Side-chain changes in a minibinder against a Streptomyces polyketide cyclase

The target is a polyketide cyclase from Streptomyces, or possibly one domain of it. Its binding site draws on helices, strands and loops, and mixes nonpolar side chains with polar and charged ones, including several arginines.

Target sequence: MATTEVTEHVAVPAPEVFELIARPDRHPLWQKDLTSDGIVSGDGGVGSQGREVRHVMGRSVITEYEITKHAAPRSWGFRTTSGPISMEGAFTCVPTEGGTEVRARIRFSGWSGEAMARFATRQFRQHLRELKDLAERGGPIADDTVHETQGNGADDAFRKG

The starting binder is a helical protein of 63 residues: NEEEKEKEEKKDKIINDAWYVLIFLQPKFMKEAKEKGISKKTAEKIFDKIFQIVYDALEKALA

Predicted structure:
Amino acid sequence: MATTEVTEHVAVPAPEVFELIARPDRHPLWQKDLTSDGIVSGDGGVGSQGREVRHVMGRSVITEYEITKHAAPRSWGFRTTSGPISMEGAFTCVPTEGGTEVRARIRFSGWSGEAMARFATRQFRQHLRELKDLAERGGPIADDTVHETQGNGADDAFRKG
Amino acid sequence: NEEEKEKEEKKDKIINDAWYVLIFLQPKFMKEAKEKGISKKTAEKIFDKIFQIVYDALEKALA
Repeated sequence: MATTEVTEHVAVPAPEVFELIARPDRHPLWQKDLTSDGIVSGDGGVGSQGREVRHVMGRSVITEYEITKHAAPRSWGFRTTSGPISMEGAFTCVPTEGGTEVRARIRFSGWSGEAMARFATRQFRQHLRELKDLAERGGPIADDTVHETQGNGADDAFRKG
Repeated sequence: NEEEKEKEEKKDKIINDAWYVLIFLQPKFMKEAKEKGISKKTAEKIFDKIFQIVYDALEKALA
């Protein structure tokens, strides 16, 4: 059984990073090959089922998964239930002096060997790099201005509360 | 700097695309192996080696 582990430091507070990780509908914002992702059964907590569609080389790759861990703002975990790659894993968010250390630890089931883990490590590292860029790009993070602020500047938010 | 970032991103895409090619190839390989009487365990070991060979070749070619 192969395992991959990648870590990235993101210069924003853990709750903000966690929101990007623990809400599947936001995954396409930092996983650019995703066309869609979202919950299809459940309320988003442990036991909920999600479905992602990833675009690879002109093909749609569909993966279904179950959420196995949801401990805001520190940990989000999953296990695939359908799709071409069988894996389970978790992301953890640990506060640091300058932001958050995000760790992805993924285990591949079945026949997967060390070479599979090398490929997977590259993909997860790329996605965590995109997560870092996205989170840090949101303008002044420790923002001192009142642009819409925040709060309900998201009254148009993608989802109801 | 920007040029180096773009080079790394292209390398990542090529390697990631190759990963999916192998993932999609594996069921066909396993089916052929079974039809030829090769055990599941042996066929899996062979395909793990294919993953290794492809990864190493891509790392060398894109270095």

All structures and outcomes here come from calculation, and none has been measured. Each mutant is made from and compared with the reference, the best design so far, which is initially the starting binder.

Changing binder aspartate 17 to tyrosine and glutamine 26 to methionine reduces predicted binding. Both lie in the first helix. Tyr17 keeps the contact with target Met57 and adds Val56, while Met26 rests against target Trp111 as the glutamine does. These contacts do not explain the loss.

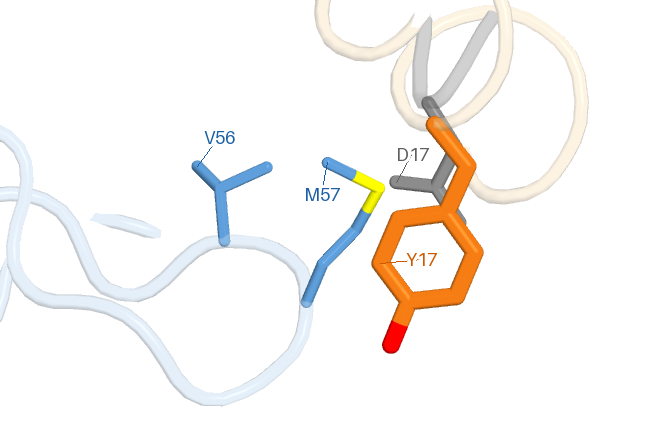
Aspartate 17 to tyrosine beside target Val56 and Met57, with the old side chain gray, the new one orange and target residues blue. Here and below, any dashes link polar atoms that lie close in one sampled model; a bond that most other predictions lack is treated as absent in the text.

With isoleucine 23 changed to valine, predicted binding is essentially unchanged, and the reference stays. The shorter side chain still reaches from the first helix to target loop residues Pro84 and Ile85, so the missing carbon seems dispensable.

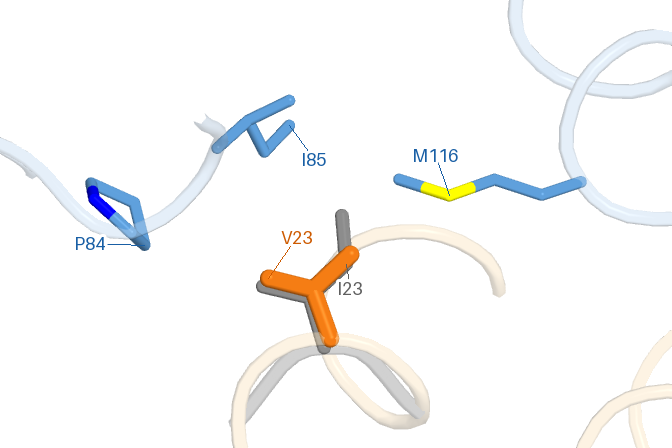
Isoleucine 23 to valine, with target Pro84, Ile85 and Met116.

Aspartate 48 to proline, in the second helix, is about neutral in the calculation and is not kept. The aspartate only grazes target Gly113 and Ala115, whereas proline lies against Trp111 and Ser112. Binder Gln26 gains a hydrogen bond to target Ser112 and binder Phe47 meets Trp111, without evident net benefit.

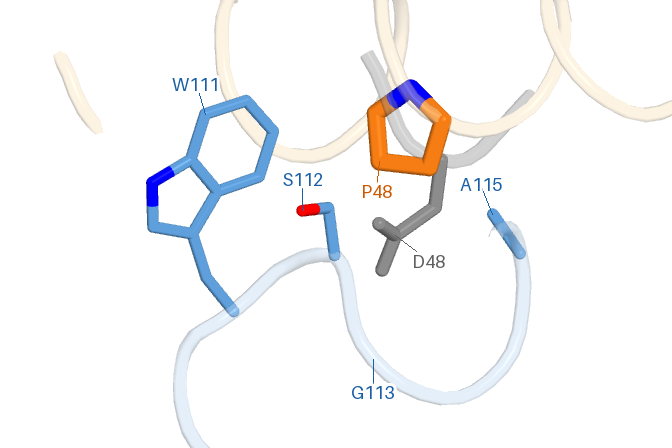
Aspartate 48 to proline, with target Trp111, Ser112, Gly113 and Ala115.

The tyrosine 55 to phenylalanine mutant is predicted to bind worse. This second-helix ring still lies against target Arg118 and Phe119 and now also touches Arg122. The result suggests a role for the hydroxyl, although the contacts do not reveal one.

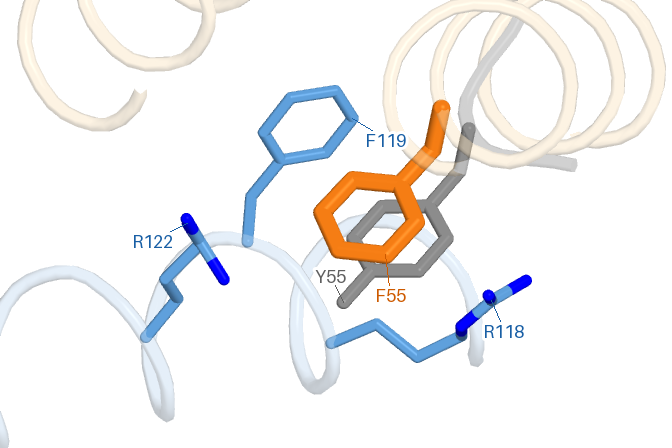
Tyrosine 55 to phenylalanine, with target Arg118, Phe119 and Arg122.

Tyrosine 20 to valine together with tyrosine 55 to glutamate is strongly disfavored by the calculation. In the reference, Tyr20 of the first helix covers target Val56 and Ile85, and Tyr55 covers Arg118 and Phe119. The mutant cannot be placed reliably on the target. Removing an aromatic ring from each helix is a plausible cause, but the two effects cannot be separated.

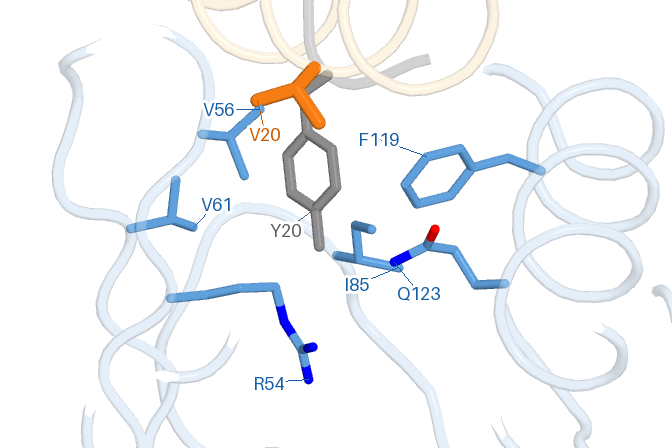
Tyrosine 20 to valine, with target residues including Val56, Val61 and Ile85.

Predicted binding is greatly reduced by changing tyrosine 55 to tryptophan. The larger ring still meets target Arg118 and Phe119, but binder Trp19 loses contact with target Ile85, and binder Glu59 loses its salt bridge to Arg122. The added bulk may disturb how the helices sit.

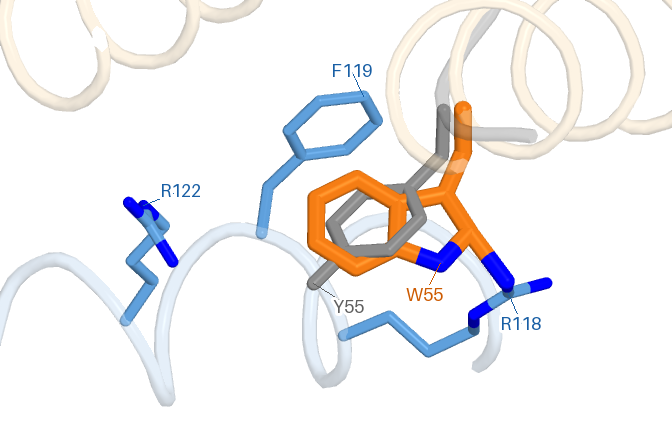
Tyrosine 55 to tryptophan, with target Arg118, Phe119 and Arg122.

A mutant combining tyrosine 20 to isoleucine with glutamate 44 to leucine is predicted to bind far worse. Before the changes, Tyr20 contacts target Val56 and Ile85, and Glu44 of the second helix contacts target Trp111. Afterwards, no dependable arrangement of the complex emerges. A branched aliphatic residue may be a poor substitute for the ring at position 20, though neither this mutant nor the valine one isolates that change.

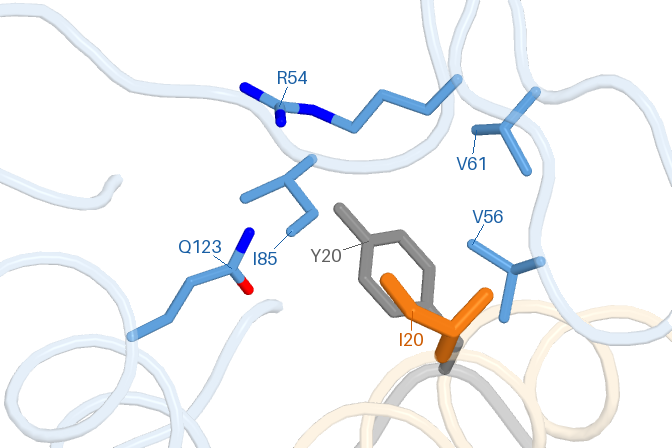
Tyrosine 20 to isoleucine, with target residues including Arg54, Val56 and Ile85.

Leucine 22 to lysine with glutamate 59 to tryptophan reduces predicted binding. Position 22, in the first helix, trades target Phe119 for Met116. Position 59, in the second, gives up its salt bridge to target Arg122 and lies against Arg118 and Phe119. The binder shifts, and its Asn16 loses a hydrogen bond to target Gln123. Either the charge near a nonpolar surface or the bulky new ring could be responsible.

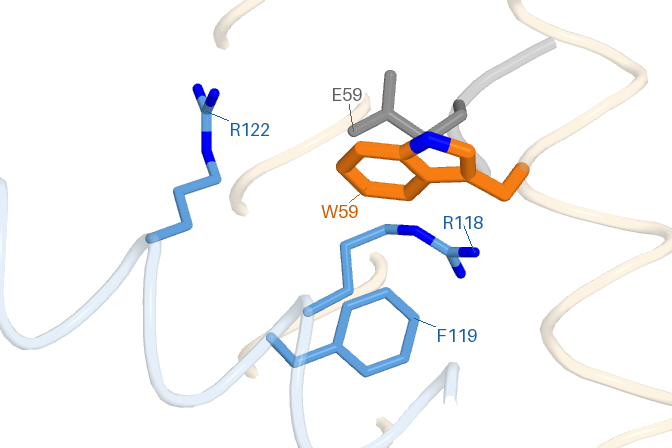
Glutamate 59 to tryptophan, with target Arg118, Phe119 and Arg122.

Isoleucine 15 to tryptophan with glutamate 59 to aspartate improves predicted binding, and this mutant becomes the reference. Trp15, in the first helix, meets target Phe119 and Arg122 as isoleucine does, but its broad ring may suit aromatic and arginine neighbors better. The shorter Asp59 has no stable target partner, and binder Leu58 now reaches Phe119. The gain comes despite lost salt bridges from binder positions 12 and 59 to Arg122, and a lost hydrogen bond from binder Asn16 to Gln123. Neither change can be credited alone.

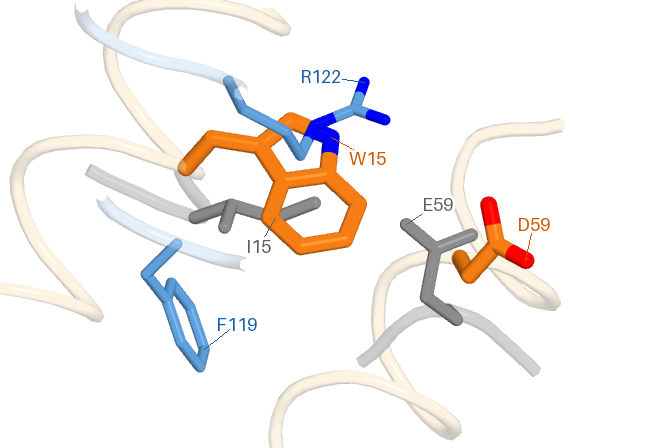
Isoleucine 15 to tryptophan and glutamate 59 to aspartate, with target Phe119 and Arg122.

Isoleucine 23 to leucine plus aspartate 48 to phenylalanine is disfavored by the calculation. Leu23 keeps target Ile85 but exchanges Pro84 for Met116, while position 48 moves from target Gly113 to Glu114 and Ala115. Binder Val54 and Leu58 both lose target Phe119, which suggests that the second helix is less well seated.

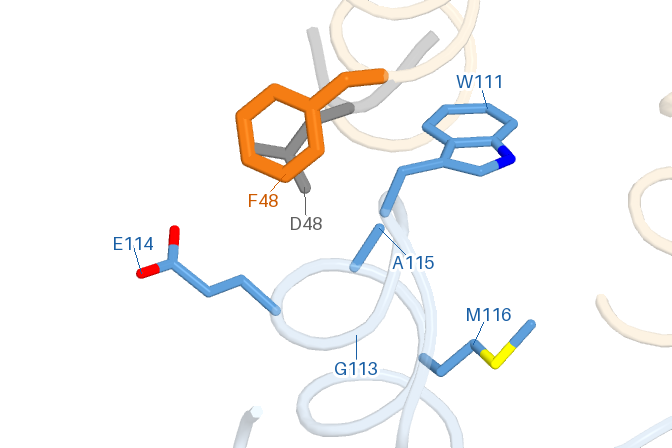
Aspartate 48 to phenylalanine, with target residues including Gly113, Glu114 and Ala115.

When tryptophan 19 is changed to glycine, predicted binding is reduced. This first-helix ring spans target Ile85, Met116, Phe119, Ala120 and Gln123, whereas glycine scarcely reaches Phe119. Salt bridges gained elsewhere apparently cannot replace that packing, and glycine may also weaken the helix.

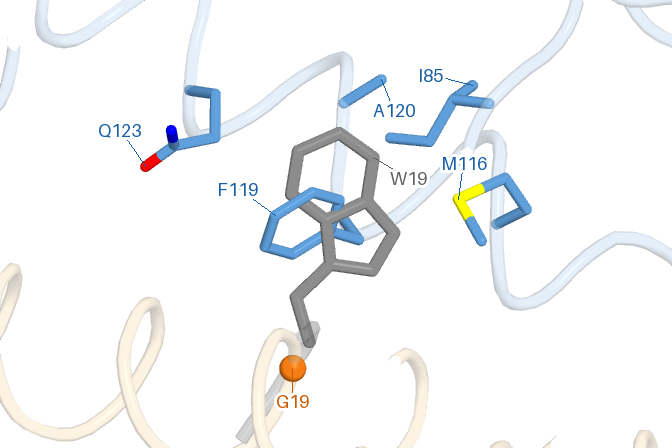
Tryptophan 19 to glycine, with target Ile85, Met116, Phe119, Ala120 and Gln123.

The tyrosine 20 to tryptophan mutant is predicted to bind better and becomes the reference, carrying Trp15 and Asp59 with it. The indole retains the tyrosine's contacts with target Arg54, Val56 and Ile85 and extends to Val61 and Pro84. It probably covers this largely nonpolar patch of strand and loop more fully. Binder Asn16 also gains hydrogen bonds to target Asp33 and Gln123.

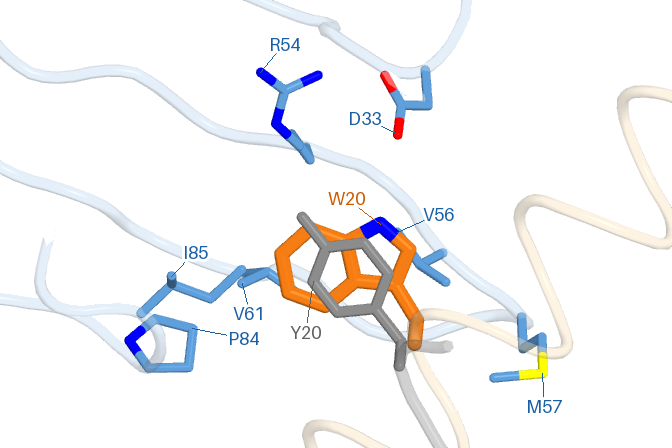
Tyrosine 20 to tryptophan, with target residues including Arg54, Val56, Val61, Pro84 and Ile85.

Changing glutamine 52 to asparagine and tyrosine 55 to phenylalanine, both in the second helix, sharply reduces predicted binding. Asn52 forms a hydrogen bond to target Arg118, which the glutamine only brushes, while Phe55 loses Arg118 and keeps Phe119. The new bond evidently does not offset the losses, which include the hydrogen bond from binder Asn16 to target Asp33.

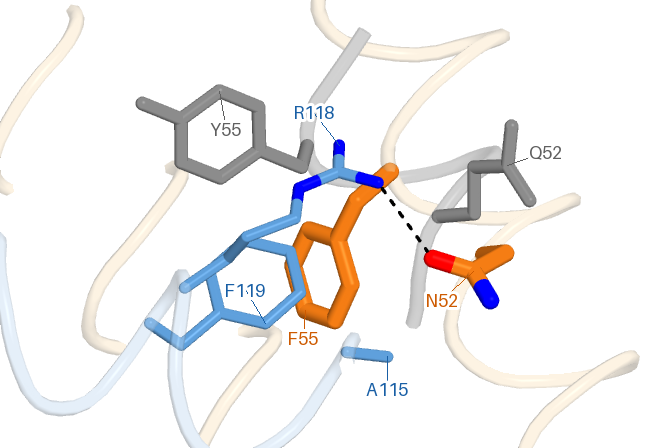
Glutamine 52 to asparagine and tyrosine 55 to phenylalanine, with target Ala115, Arg118 and Phe119.

Tyrosine 55 to phenylalanine alone, made on the current reference, is strongly disfavored by the calculation, so a large loss does not require Asn52. The ring keeps target Arg118 and Phe119, but binder Asn16 loses target Asp33, and binder Asp48 loses its packing against Trp111 and Ala115. The hydroxyl may help position the binder as a whole, though how is unclear.

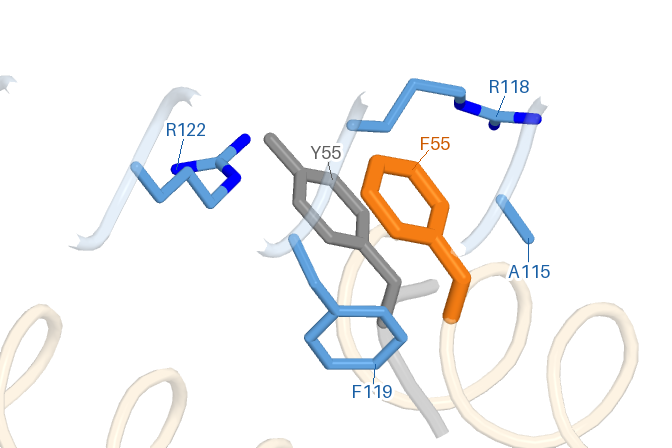
Tyrosine 55 to phenylalanine, with target Ala115, Arg118, Phe119 and Arg122.

Valine 21 to alanine leaves predicted binding about the same and is not adopted. Either side chain reaches target Met57 from the first helix, and binder Phe24 gains a contact with target Val56. Valine's extra bulk seems unnecessary.

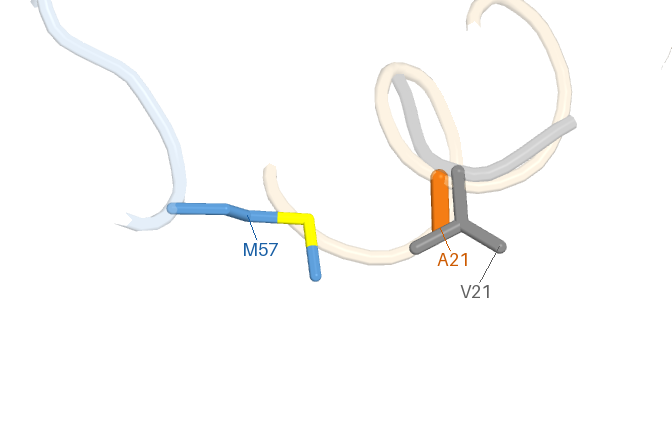
Valine 21 to alanine, with target Met57.

The aspartate 48 to asparagine mutant is predicted to bind worse. In this reference, Asp48 forms hydrogen bonds to the backbone of target Glu114, Ala115 and Met116, and of these asparagine keeps only the bond to Ala115. A carboxylate suits the exposed backbone NH groups at the start of a helix, and a neutral amide probably caps them less well. Proline is tolerated in the starting design, where the aspartate has not formed these bonds.

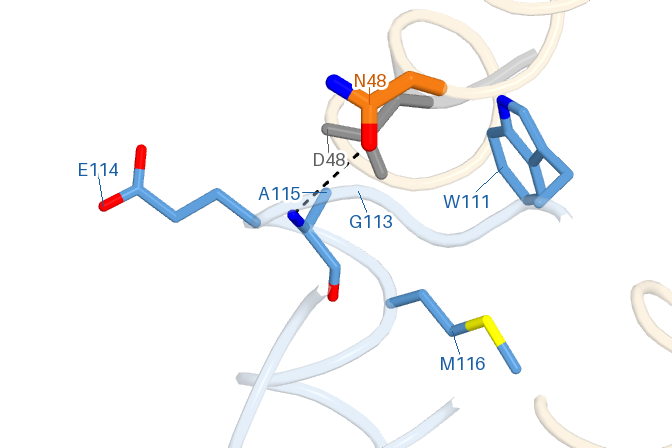
Aspartate 48 to asparagine, with target Trp111, Gly113, Glu114, Ala115 and Met116.

Changing tryptophan 20 to phenylalanine reduces predicted binding. The smaller ring holds target Val56 and Ile85 but no longer reaches Arg54, Val61 or Pro84. This supports the inference that broad coverage matters here.

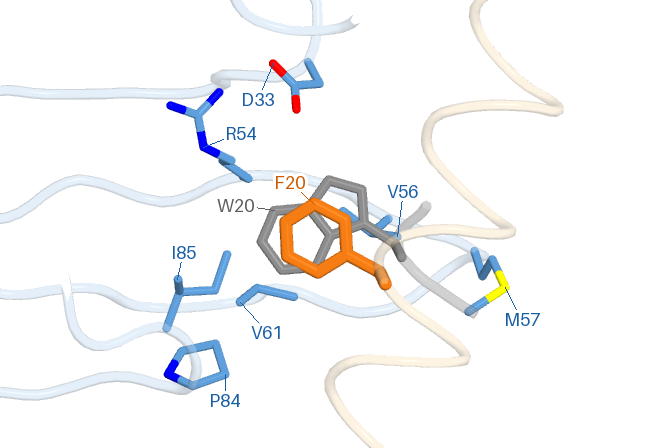
Tryptophan 20 to phenylalanine, with target residues including Arg54, Val56, Val61, Pro84 and Ile85.

Lysine 5 to glutamate makes no appreciable difference to predicted binding, and the reference stands. Lys5, early in the first helix, sits near the similarly charged target Arg137, whereas Glu5 finds no lasting partner. Binder Glu8 gains a salt bridge to target Arg129, but charge pairing at this end appears to count for little.

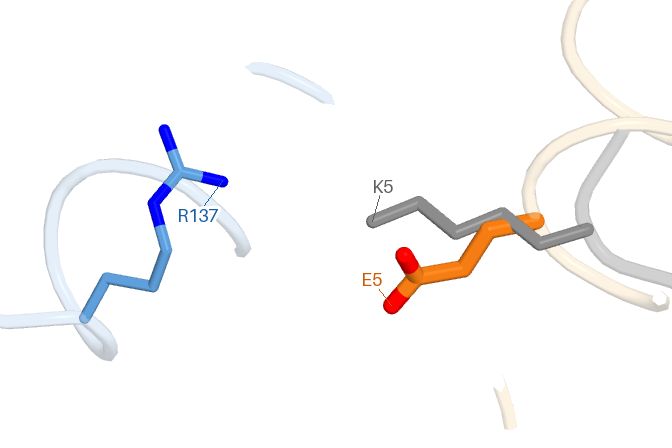
Lysine 5 to glutamate, with target Arg137.

The best design overall carries isoleucine 15 to tryptophan, tyrosine 20 to tryptophan and glutamate 59 to aspartate. It is predicted to bind far better than the starting binder, and its interface is modelled with confidence.

Final sequence: NEEEKEKEEKKDKIWNDAWWVLIFLQPKFMKEAKEKGISKKTAEKIFDKIFQIVYDALDKALA

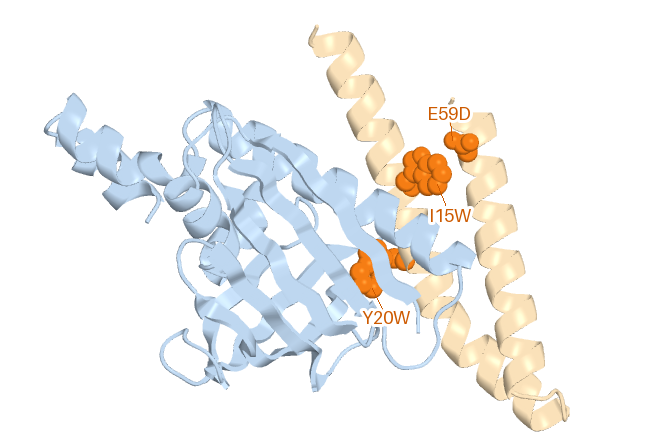
The whole final complex, with the target pale blue, the binder pale orange and the side chains that differ from the start as orange spheres.

Against this target, the predictions favor large aromatic side chains on the binder's first helix. Trp19 spans target Ile85 and the helical surface around Phe119, and Trp20 covers the patch around target Val56, Val61 and Pro84. Trp15 lies against target Phe119 and Arg122, although its benefit is seen only together with Asp59. On the second helix, the predictions favor tyrosine specifically at position 55, against target Arg118 and Phe119, and aspartate at position 48, where it can accept hydrogen bonds from the target backbone.

Slightly smaller nonpolar residues are tolerated at binder positions 21 and 23, as is charge reversal at position 5. The predictions argue against removing the ring at 19, shrinking the one at 20, swapping the carboxylate at 48 for an amide, or replacing Tyr55, even with another aromatic residue.